Changes to a nanobody against a nucleotide modification associated domain-containing protein

The target was a nucleotide modification associated domain-containing protein, or possibly one domain of it.

Target sequence: MSNETDTRNKINEIMEAMEDLLLYKNRLYGNSALNPKQIFYKGDAVNSILIRLDDKLGRIMANTDEKPRINDVADIIGYCTLLLISMGVDKADIDNLRD

Starting nanobody, numbered sequentially along the chain: QVQLVETGGGLVQPGGSLRLSCTASGFTFSSYSMNWVRQAPGKGLEWLSLITPLLGLTSYADSVKGRFTISRDNAKNTLYLQMNSLQPDDTAVYFCARSAPTDFGNLGILLDHWGQGTQVTVSS

Structure prediction before any mutation:
């Protein structure tokens, strides 16, 4: 089996697992993980997500002697997904990136 | 041990300016979002501003937008708040505070470590 075929299989596995994880975390979105009593910050959704991405990347860059934690990498994927959603990106927009 | 120490508070006349500093130790300052929060006499806590560690993205409460500027110097482990056009209702104890790390799905800001605060008094 070629390295290209193995990479395709791994991409599919990871993306399926990430979909399941993000749907799971999104289901929890309204009850305990969201803005519970923290009324301190009220920026728009895009800016709030960028702030979270900066925080995750900042931690990874500060610890260059260690591999990134899986949870931080997964959260980055999740925030990037939410960023696309909050920007109003749809399937047609993504399909156009092939050009 | 995480420590945050605010300096630069004092007495200032209305319309004046002050620059607060917060020196951090005991953690990797360059990997955390940092915040300013104030508490006026007899009032609750009011969050004022946040700055992110990597890109320096900022956010401000409506009450201070255009008058206050948050900044950081990661090489000096120091957070700043430039306060301009101060008015008597800006009188408060000002705290710097570190954002707690959060997991995906939690969009709130949690402040896990606080300084002792510095008093700012605006009066004629």
């Amino acid at each position: 089996m070629s390295n290209e075929t193995d990479t395709r299989n791994k991409i599919n596995e990871i993306m399926e697992a990430m979909e399941d994880l993000l749907l799971y975390k999104n289901r929890l979105y309204g009850n305990s993980a969201l803005n519970p009593k923290q009324i301190f910050y009220k920026g728009d959704a895009v800016n709030s997500i960028l702030i979270r991405l900066d925080d995750k990347l900042g931690r990874i860059m500060a610890n260059t002697d260690e591999k990134p934690r899986i949870n931080d990498v997964a959260d980055i994927i999740g925030y990037c997904t939410l960023l696309l959603i909050s920007m109003g990106v749809d399937k047609a927009d993504i399909d156009n990136l092939r050009d | 041990q995480v420590q945050l120490v605010e300096t630069g508070g004092g007495l200032v006349q209305p319309g004046g300016s002050l620059r607060l500093s917060c020196t951090a130790s005991g953690f990797t300052f360059s990997s955390y979002s940092m915040n300013w929060v104030r508490q006026a006499p007899g009032k609750g806590l009011e969050w004022l501003s946040l700055i992110t560690p990597l890109l320096g993205l900022t956010s401000y409460a409506d009450s201070v937008k255009g008058r206050f500027t948050i900044s950081r110097d990661n090489a000096k482990n120091t957070l700043y708040l430039q306060m301009n056009s101060l008015q008597p209702d800006d009188t408060a104890v000002y705290f710097c505070a570190r954002s707690a790390p959060t997991d995906f799905g939690n969009l709130g800001i949690l402040l896990d470590h606080w300084g002792q605060g510095t008093q700012v008094t605006v009066s004629s």

All structures and effects on binding were computed from predictions of the interface, and none was measured.

1. The first round tried Thr52Val+Phe104Lys. In the nanobody's CDR2, Thr52 lay against target Ile51 and hydrogen-bonded to Asp54, while CDR3 Phe104 sat in a pocket formed by target Leu22, Lys25, Asp75, Gly78, Tyr79 and Leu82. The predicted effect on binding was detrimental, and the variant could not be placed reliably on the target. Valine cannot make threonine's side-chain hydrogen bond, and lysine brings a charge to a partly hydrophobic pocket, so either could have been responsible.

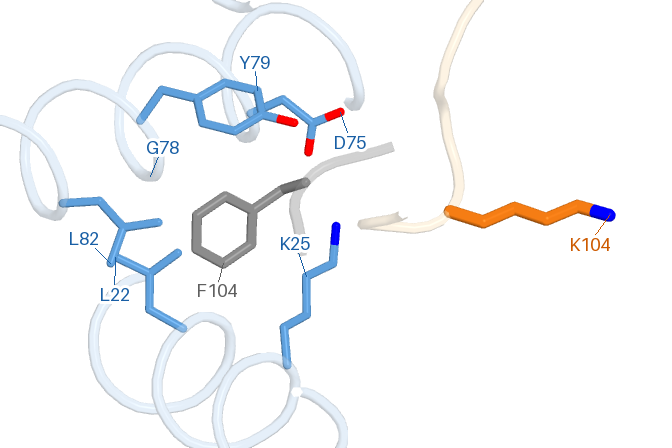
Phe104Lys overlaid on the earlier pose near target Leu22, Tyr79 and Leu82, with the old side chain gray, the new one orange and target residues blue. The close-ups each come from a single predicted structure, whose polar contacts are dashed; the discussion ignores those that don't recur across predictions.

2. Ser31Ala+Leu54Ile+Leu55Gly altered CDR1 and CDR2. Binder Ser31 touched target Arg59, binder Leu54 rested on target Leu57 and Met61, and the backbones of both replaced leucines hydrogen-bonded to target Asp54. Placed in the starting design, these changes shifted predicted binding unfavorably. No dependable pose emerged, but a branched isoleucine beside a flexible glycine may have disturbed the turn holding that aspartate.

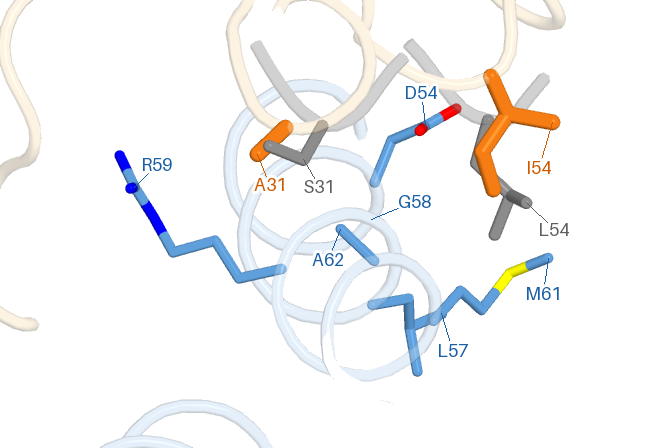
Leu54Ile and Ser31Ala with target Asp54, Leu57, Arg59 and Met61.

3. Pro101Asp+Ile109Pro changed CDR3, where Pro101 grazed target Arg59 and the Ile109 backbone hydrogen-bonded to target Gln38. The prediction put the pair level with the starting design, which was retained. Asp101 formed salt bridges with target Lys56, Arg59 and Arg69, while Pro109 had no lasting contact. The new attraction may have been offset by the lost backbone bond or by repulsion from nearby target Asp72.

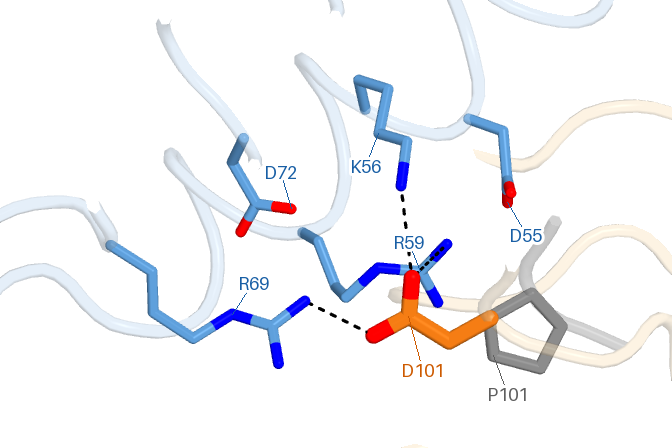
Pro101Asp with target Lys56, Arg59, Arg69 and Asp72.

4. Leu54Tyr+Leu107Arg replaced the CDR2 leucine lying on target Leu57 and Met61 and a CDR3 leucine lying on target Tyr29. With both applied, binding was expected to stay about the same, and neither was kept. Tyr54 leaned on target Gly58 and Met61, while Arg107 gave up the packing on Tyr29. Their backbone hydrogen bonds, to target Asp54 and Arg52 respectively, survived, which may explain why such different side chains were tolerated.

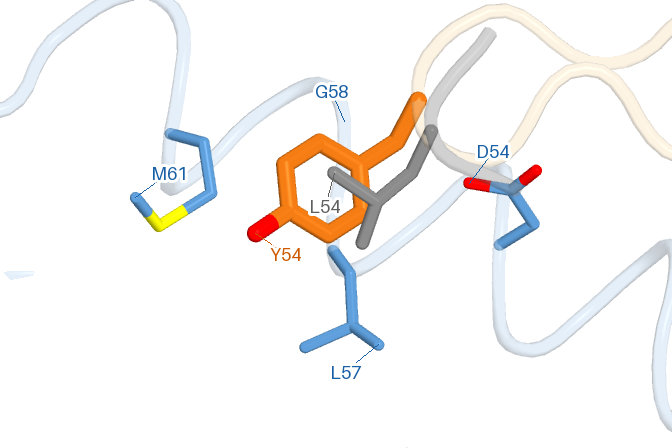
Leu54Tyr with target Asp54, Leu57, Gly58 and Met61.

5. Next came Leu50Tyr+Ser59Arg+Gly105Leu. In CDR2, Leu50 packed against target Ile51 and Ser59 brushed target Tyr41 and Ile51, while CDR3 Gly105 just reached target Tyr29. Introducing the set was predicted to lower binding, and the complex had no well-defined arrangement. All the replacements were larger, so crowding was a plausible cause.

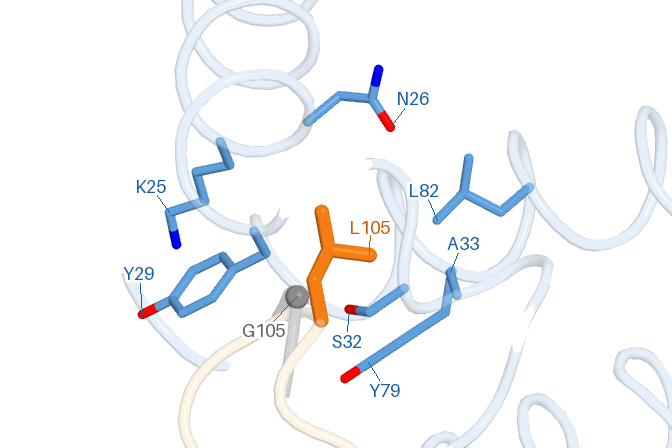
Gly105Leu with target Lys25, Asn26 and Tyr29.

6. Leu54Val+Leu55Gly+Gly108Val changed the CDR2 leucines that held target Asp54, along with a CDR3 glycine in faint contact with target Gln38 and Arg52. In the modelled complex, this variant bound less favorably than the starting design, and its position was uncertain. As in round 2, a beta-branched residue at binder position 54 came with Gly55. That cast suspicion on the combination, though it was not tested alone.

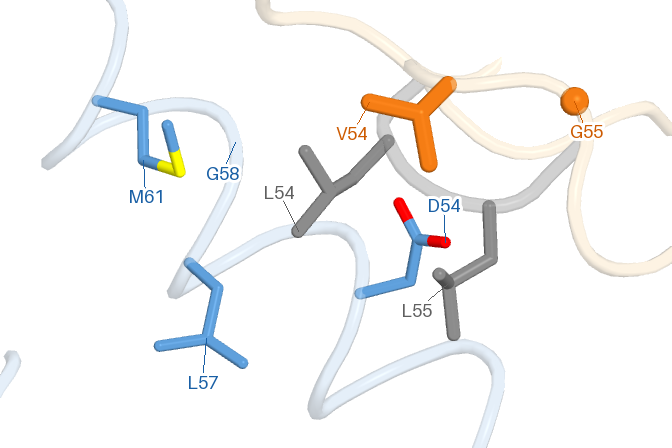
Leu54Val and Leu55Gly overlaid on the earlier pose, with target Asp54, Leu57 and Met61.

7. Ser33Lys+Thr52Arg+Phe104Leu involved every CDR. Ser33 lightly touched target Asp55, Thr52 hydrogen-bonded to target Asp54, and Phe104 filled the pocket by target Tyr79. The computed effect on binding was harmful, leaving no trustworthy pose. Although positive charges complement aspartates, lysine and arginine may have been too long for these spots, and losing the aromatic ring could also have mattered.

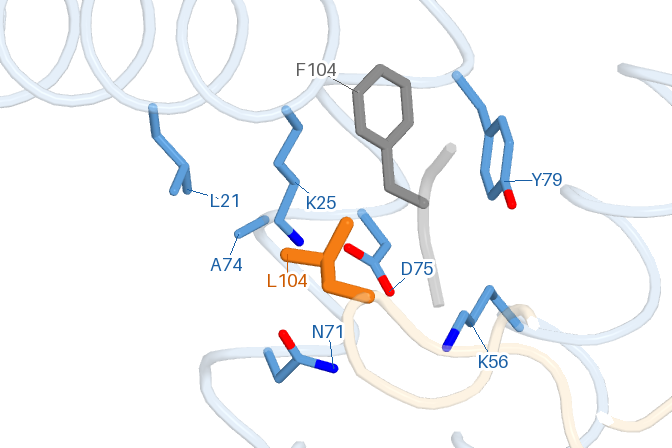
Phe104Leu overlaid on the earlier pose, with target Lys25, Asp75 and Tyr79.

8. Ser33Asn+Thr102Lys+Asn106Leu followed. Binder Ser33 and Asn106 only skimmed target Asp55 and Asn35 respectively, while the backbone of CDR3 Thr102 hydrogen-bonded to target Lys56. In the starting design, the set moved predicted binding in an unfavorable direction. Without a reliable pose the cause remained unclear, though Lys102 would have brought positive charge toward target Arg52 and Lys56.

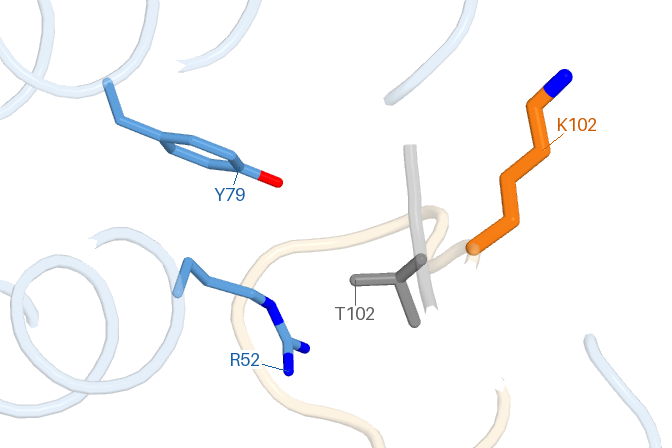
Thr102Lys with target Arg52 and Tyr79.

9. Thr52Ser+Pro101Asp trimmed the CDR2 threonine beside target Ile51 and Asp54 and replaced the CDR3 proline near target Arg59. The prediction placed it above the starting design, making it the best design so far. Ser52 preserved the hydrogen bond to target Asp54, and Asp101 again paired with target Lys56, Arg59 and Arg69. A compact hydroxyl and an acid facing a basic patch both made chemical sense. However, the same salt bridges had brought no net gain in round 3, so neither change could take sole credit.

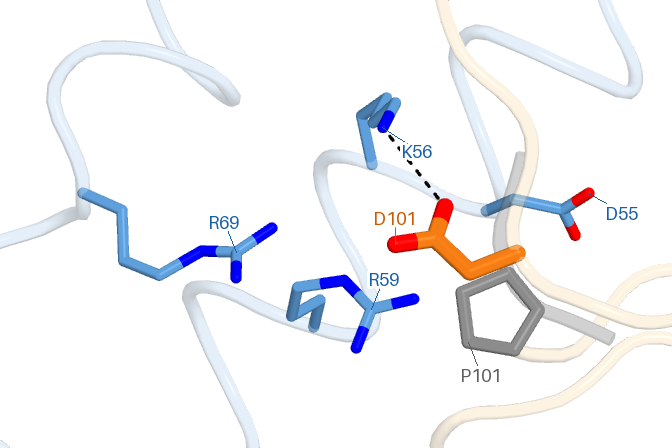
Pro101Asp with target Asp55, Lys56, Arg59 and Arg69.

10. Ser52Phe+Asp103Ser was made on that new background. Ser52 hydrogen-bonded to target Asp54, while CDR3 Asp103 touched target Tyr29, bonded through its backbone to Tyr79 and sat near the like-charged Asp75. With these changes, binding was expected to weaken greatly, and no credible pose remained. Phenylalanine removed a hydroxyl and added considerable bulk, probably a poor fit beside target Asp54. Any relief of repulsion at binder position 103 did not rescue the pair.

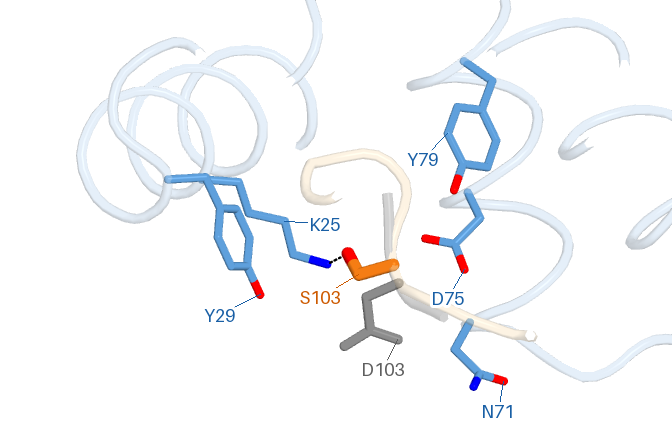
Asp103Ser with target Tyr29, Asn71, Asp75 and Tyr79.

11. Gly108Asn was tried alone, at a CDR3 position whose backbone now hydrogen-bonded to target Arg52. Introducing it was predicted to leave binding essentially intact, and it was not carried forward. Asn108 kept that bond and added packing against target Gln38. The position evidently had room for a side chain, although the extra contact brought no clear benefit.

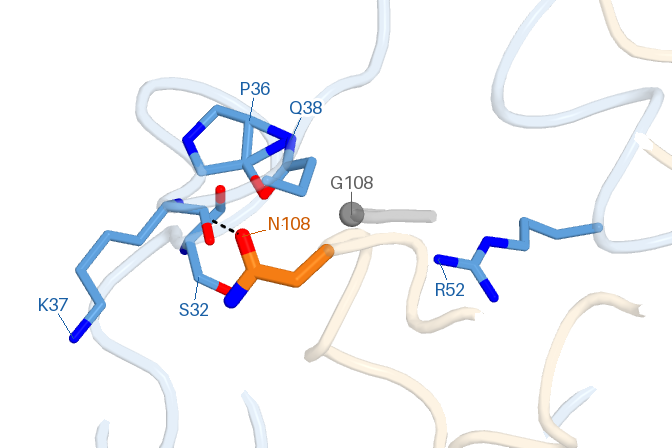
Gly108Asn with target Gln38 and Arg52.

12. The next round tested Leu54Met+Ser59Tyr+Asp101Asn. Binder Leu54 lay along target Asp54, Leu57, Gly58 and Met61, binder Ser59 touched target Tyr41, and Asp101 engaged the target's basic patch. The modelled variant bound far less favorably than the best design so far and lacked a convincing pose. Asparagine resembles aspartate in shape but cannot form salt bridges, making lost charge a reasonable suspect. The CDR2 changes could also have contributed.

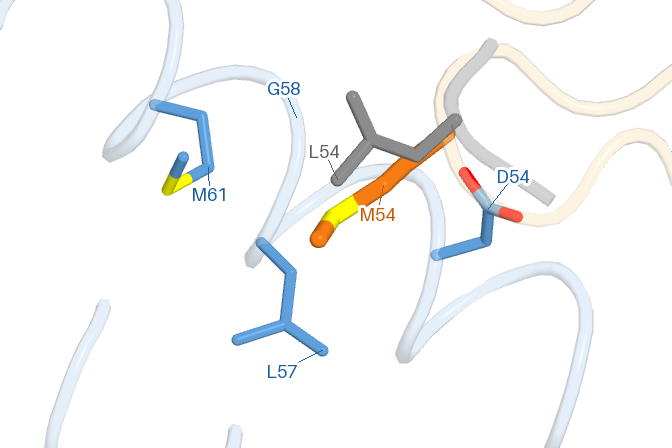
Leu54Met with target Asp54, Leu57, Gly58 and Met61.

13. Phe104Tyr+Gly108Asp added a hydroxyl to the ring in the target's Leu22 and Tyr79 pocket and replaced the glycine bonded to target Arg52. The predicted effect on binding was neutral, so the pair was set aside. Tyr104 touched the same pocket residues, and Asp108 retained the backbone bond. The pocket appeared to accept either aromatic ring.

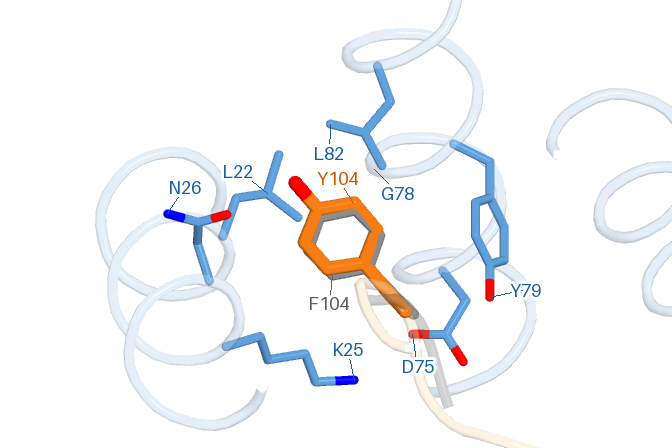
Phe104Tyr with target Leu22, Lys25, Tyr79 and Leu82.

14. Ser31Ala removed a hydroxyl from a CDR1 residue that now made only glancing contact with target Asp55, Gly58 and Ala62. Placed in the best design so far, it shifted predicted binding favorably and was kept. Ala31 still only brushed those residues and target Arg59, while binder Asp103 gained a hydrogen bond to target Asn71. The local contacts did not explain the gain, although a subtle adjustment of the pose was possible. The result also suggested that the CDR2 changes had caused the trouble in round 2.

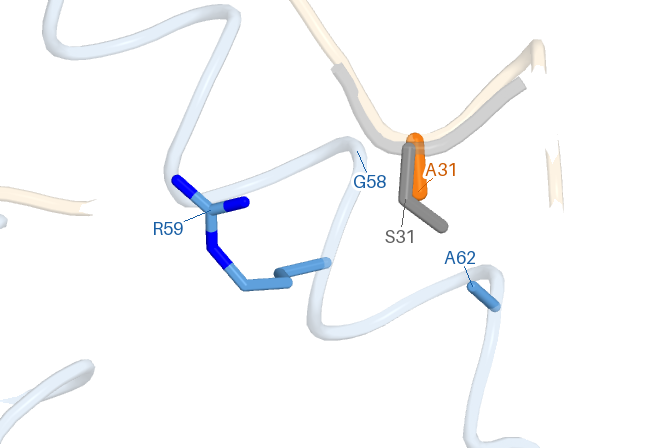
Ser31Ala with target Gly58, Arg59 and Ala62.

15. Ser52Asp+Asp103Ile+Ile109Thr came next. Ser52 contacted target Ile51 and Asp54, Asp103 hydrogen-bonded to target Asn71 and Tyr79, and Ile109 rested on target Phe40. The calculation put this variant far below the best design so far, with no reliable placement. Asp52 would have faced target Asp54, making repulsion likely, and isoleucine could not replace the polar side chain of Asp103. As in round 10, binder positions 52 and 103 changed together, so their effects could not be separated.

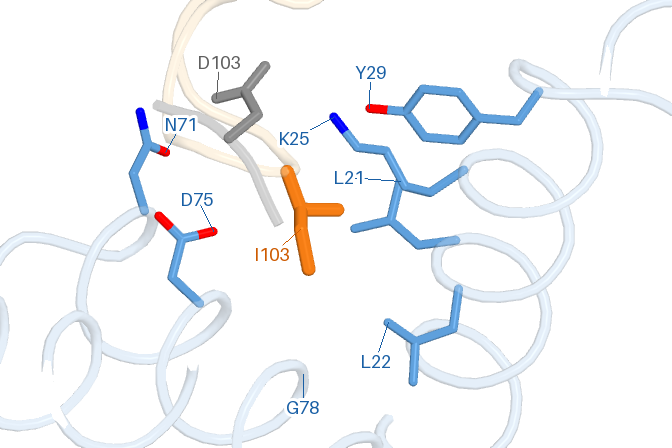
Asp103Ile with target Lys25, Tyr29, Asn71 and Asp75.

16. Gly105Pro+Asn106Val+Gly108Asp altered the CDR3 stretch after Phe104. Backbone hydrogen bonds linked Gly105 to target Ser32 and both Asn106 and Gly108 to target Arg52, and Asn106 also touched target Tyr29. With the set applied, binding was expected to strengthen, and it became the best design so far. Pro105 packed against target Lys25 and Tyr29, Val106 against Tyr29, and Asp108 hydrogen-bonded to the same tyrosine. The backbones of Phe104 and Val106 bonded to target Tyr79, and Asp103 gained a salt bridge to target Lys56. Replacing the glycines may have stiffened the loop in a better-fitting shape, but the credit belonged to the whole set.

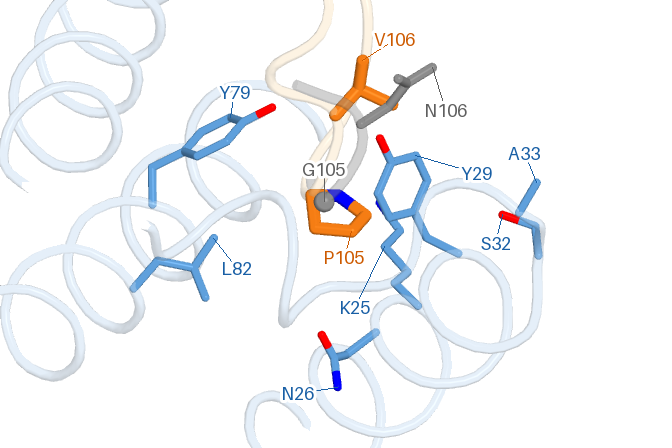
Gly105Pro and Asn106Val with target Lys25, Tyr29 and Tyr79.

17. Tyr32Arg+Ser33His changed CDR1, where Tyr32 grazed target Asp55 and Arg59 and Ser33 hydrogen-bonded to that aspartate. Introducing the pair was predicted to lower binding sharply. Arg32 found no consistent partner, while His33 pressed against target Ile51 and Asp55 and bonded to the Ile51 backbone. Binder Ser52 lost its packing on target Ile51, as did Asp101 on target Arg59. Histidine may have displaced useful contacts, and arginine may have been repelled by the basic patch.

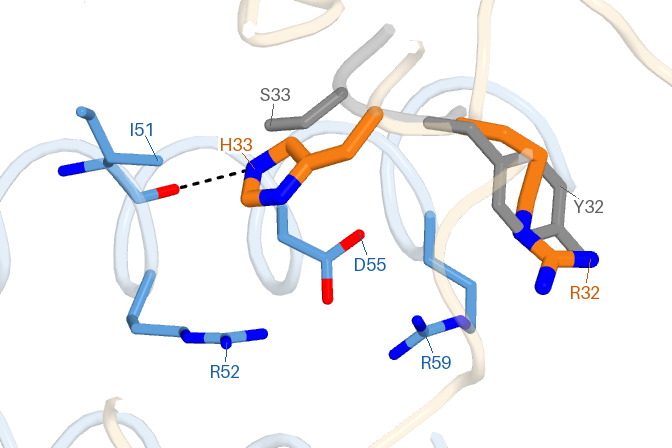
Ser33His and Tyr32Arg with target Ile51, Arg52, Asp55 and Arg59.

18. Phe104Leu+Leu107Ile replaced the pocket-filling ring and a CDR3 leucine now lying on target Ser48, Ile49 and Tyr79. In the modelled complex, the variant bound less favorably than the best design so far. Leu104 reached the same pocket residues, and Ile107 exchanged target Ile49 for Ala45. New contacts appeared at target Phe40, but hydrogen bonds from binder Thr58 to target Asn47 and from Thr102 to target Arg52 were lost. Leucine may have filled the pocket less fully, or isoleucine may have shifted the loop.

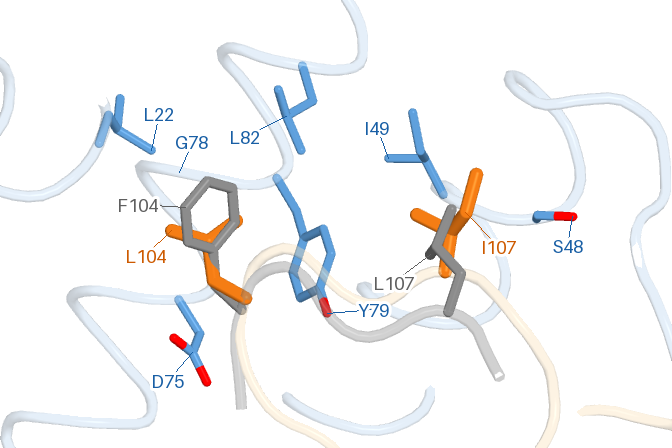
Phe104Leu and Leu107Ile with target Leu22, Ser48, Ile49 and Tyr79.

19. Val106Ser+Asp108Val changed CDR3 residues that met target Tyr29, the first by packing and the second by a hydrogen bond. The computed effect on binding was neutral, and the pair was not adopted. Ser106 kept the backbone bond to target Tyr79, while Val108 settled against target Ile39. The lost Tyr29 contacts were apparently dispensable or balanced by the new packing.

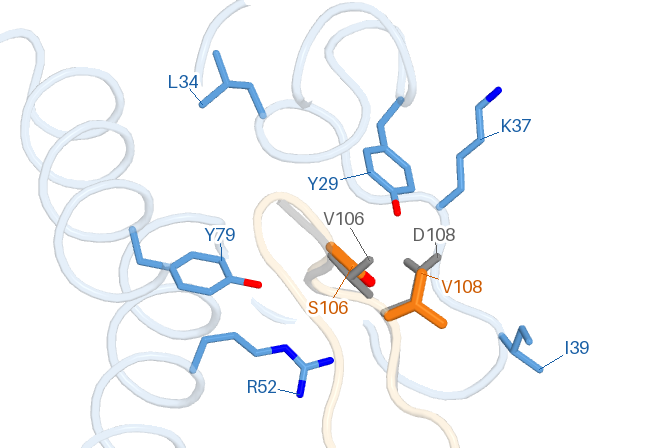
Asp108Val and Val106Ser with target Tyr29, Ile39 and Tyr79.

The best design overall came from round 16 and carried Ser31Ala+Thr52Ser+Pro101Asp+Gly105Pro+Asn106Val+Gly108Asp. Its predicted binding was far better than that of the starting nanobody, with moderate confidence in the modelled interface.

Final sequence: QVQLVETGGGLVQPGGSLRLSCTASGFTFSAYSMNWVRQAPGKGLEWLSLISPLLGLTSYADSVKGRFTISRDNAKNTLYLQMNSLQPDDTAVYFCARSADTDFPVLDILLDHWGQGTQVTVSS

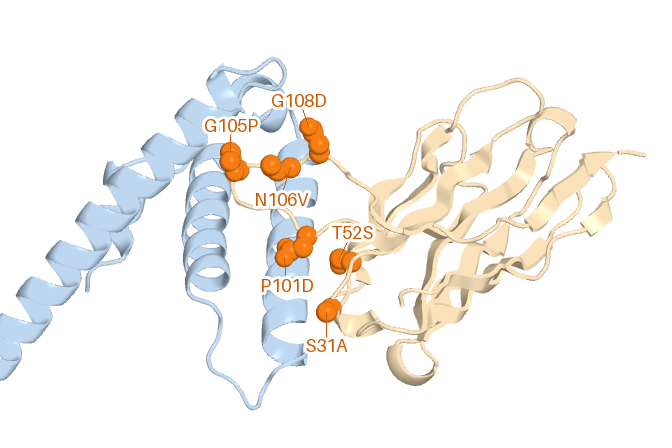
The final complex, with the target pale blue, the binder pale orange and side chains that differ from the start as orange spheres.

Against this target, the predictions favored an interface carried mainly by CDR2 and CDR3. In CDR2, that meant a small hydroxyl side chain at position 52 and an intact turn at 54 and 55, all hydrogen-bonding to target Asp54. Leucine or tyrosine at binder position 54 covered target Met61, and binder Leu50 lay on target Ile51. In CDR1, they favored alanine at 31, the only change shown to help alone, and retention of the small Ser33 beside target Asp55.

In CDR3, the predictions favored aspartates at 101 and 103 facing the region around target Lys56 and Arg59, and an aromatic ring at 104 in the pocket by target Leu22, Tyr79 and Leu82. Pro105, Val106 and Asp108 helped as a group around target Tyr29, although 106 and 108 tolerated other side chains. The disfavored variants had bulk or charge at binder positions 33 and 52, glycine at 55, positive charge at 32 or 102, no acid at 101 or 103, or no ring at 104. Each of those warnings came from combined changes, so they are patterns to avoid whose individual causes remain uncertain.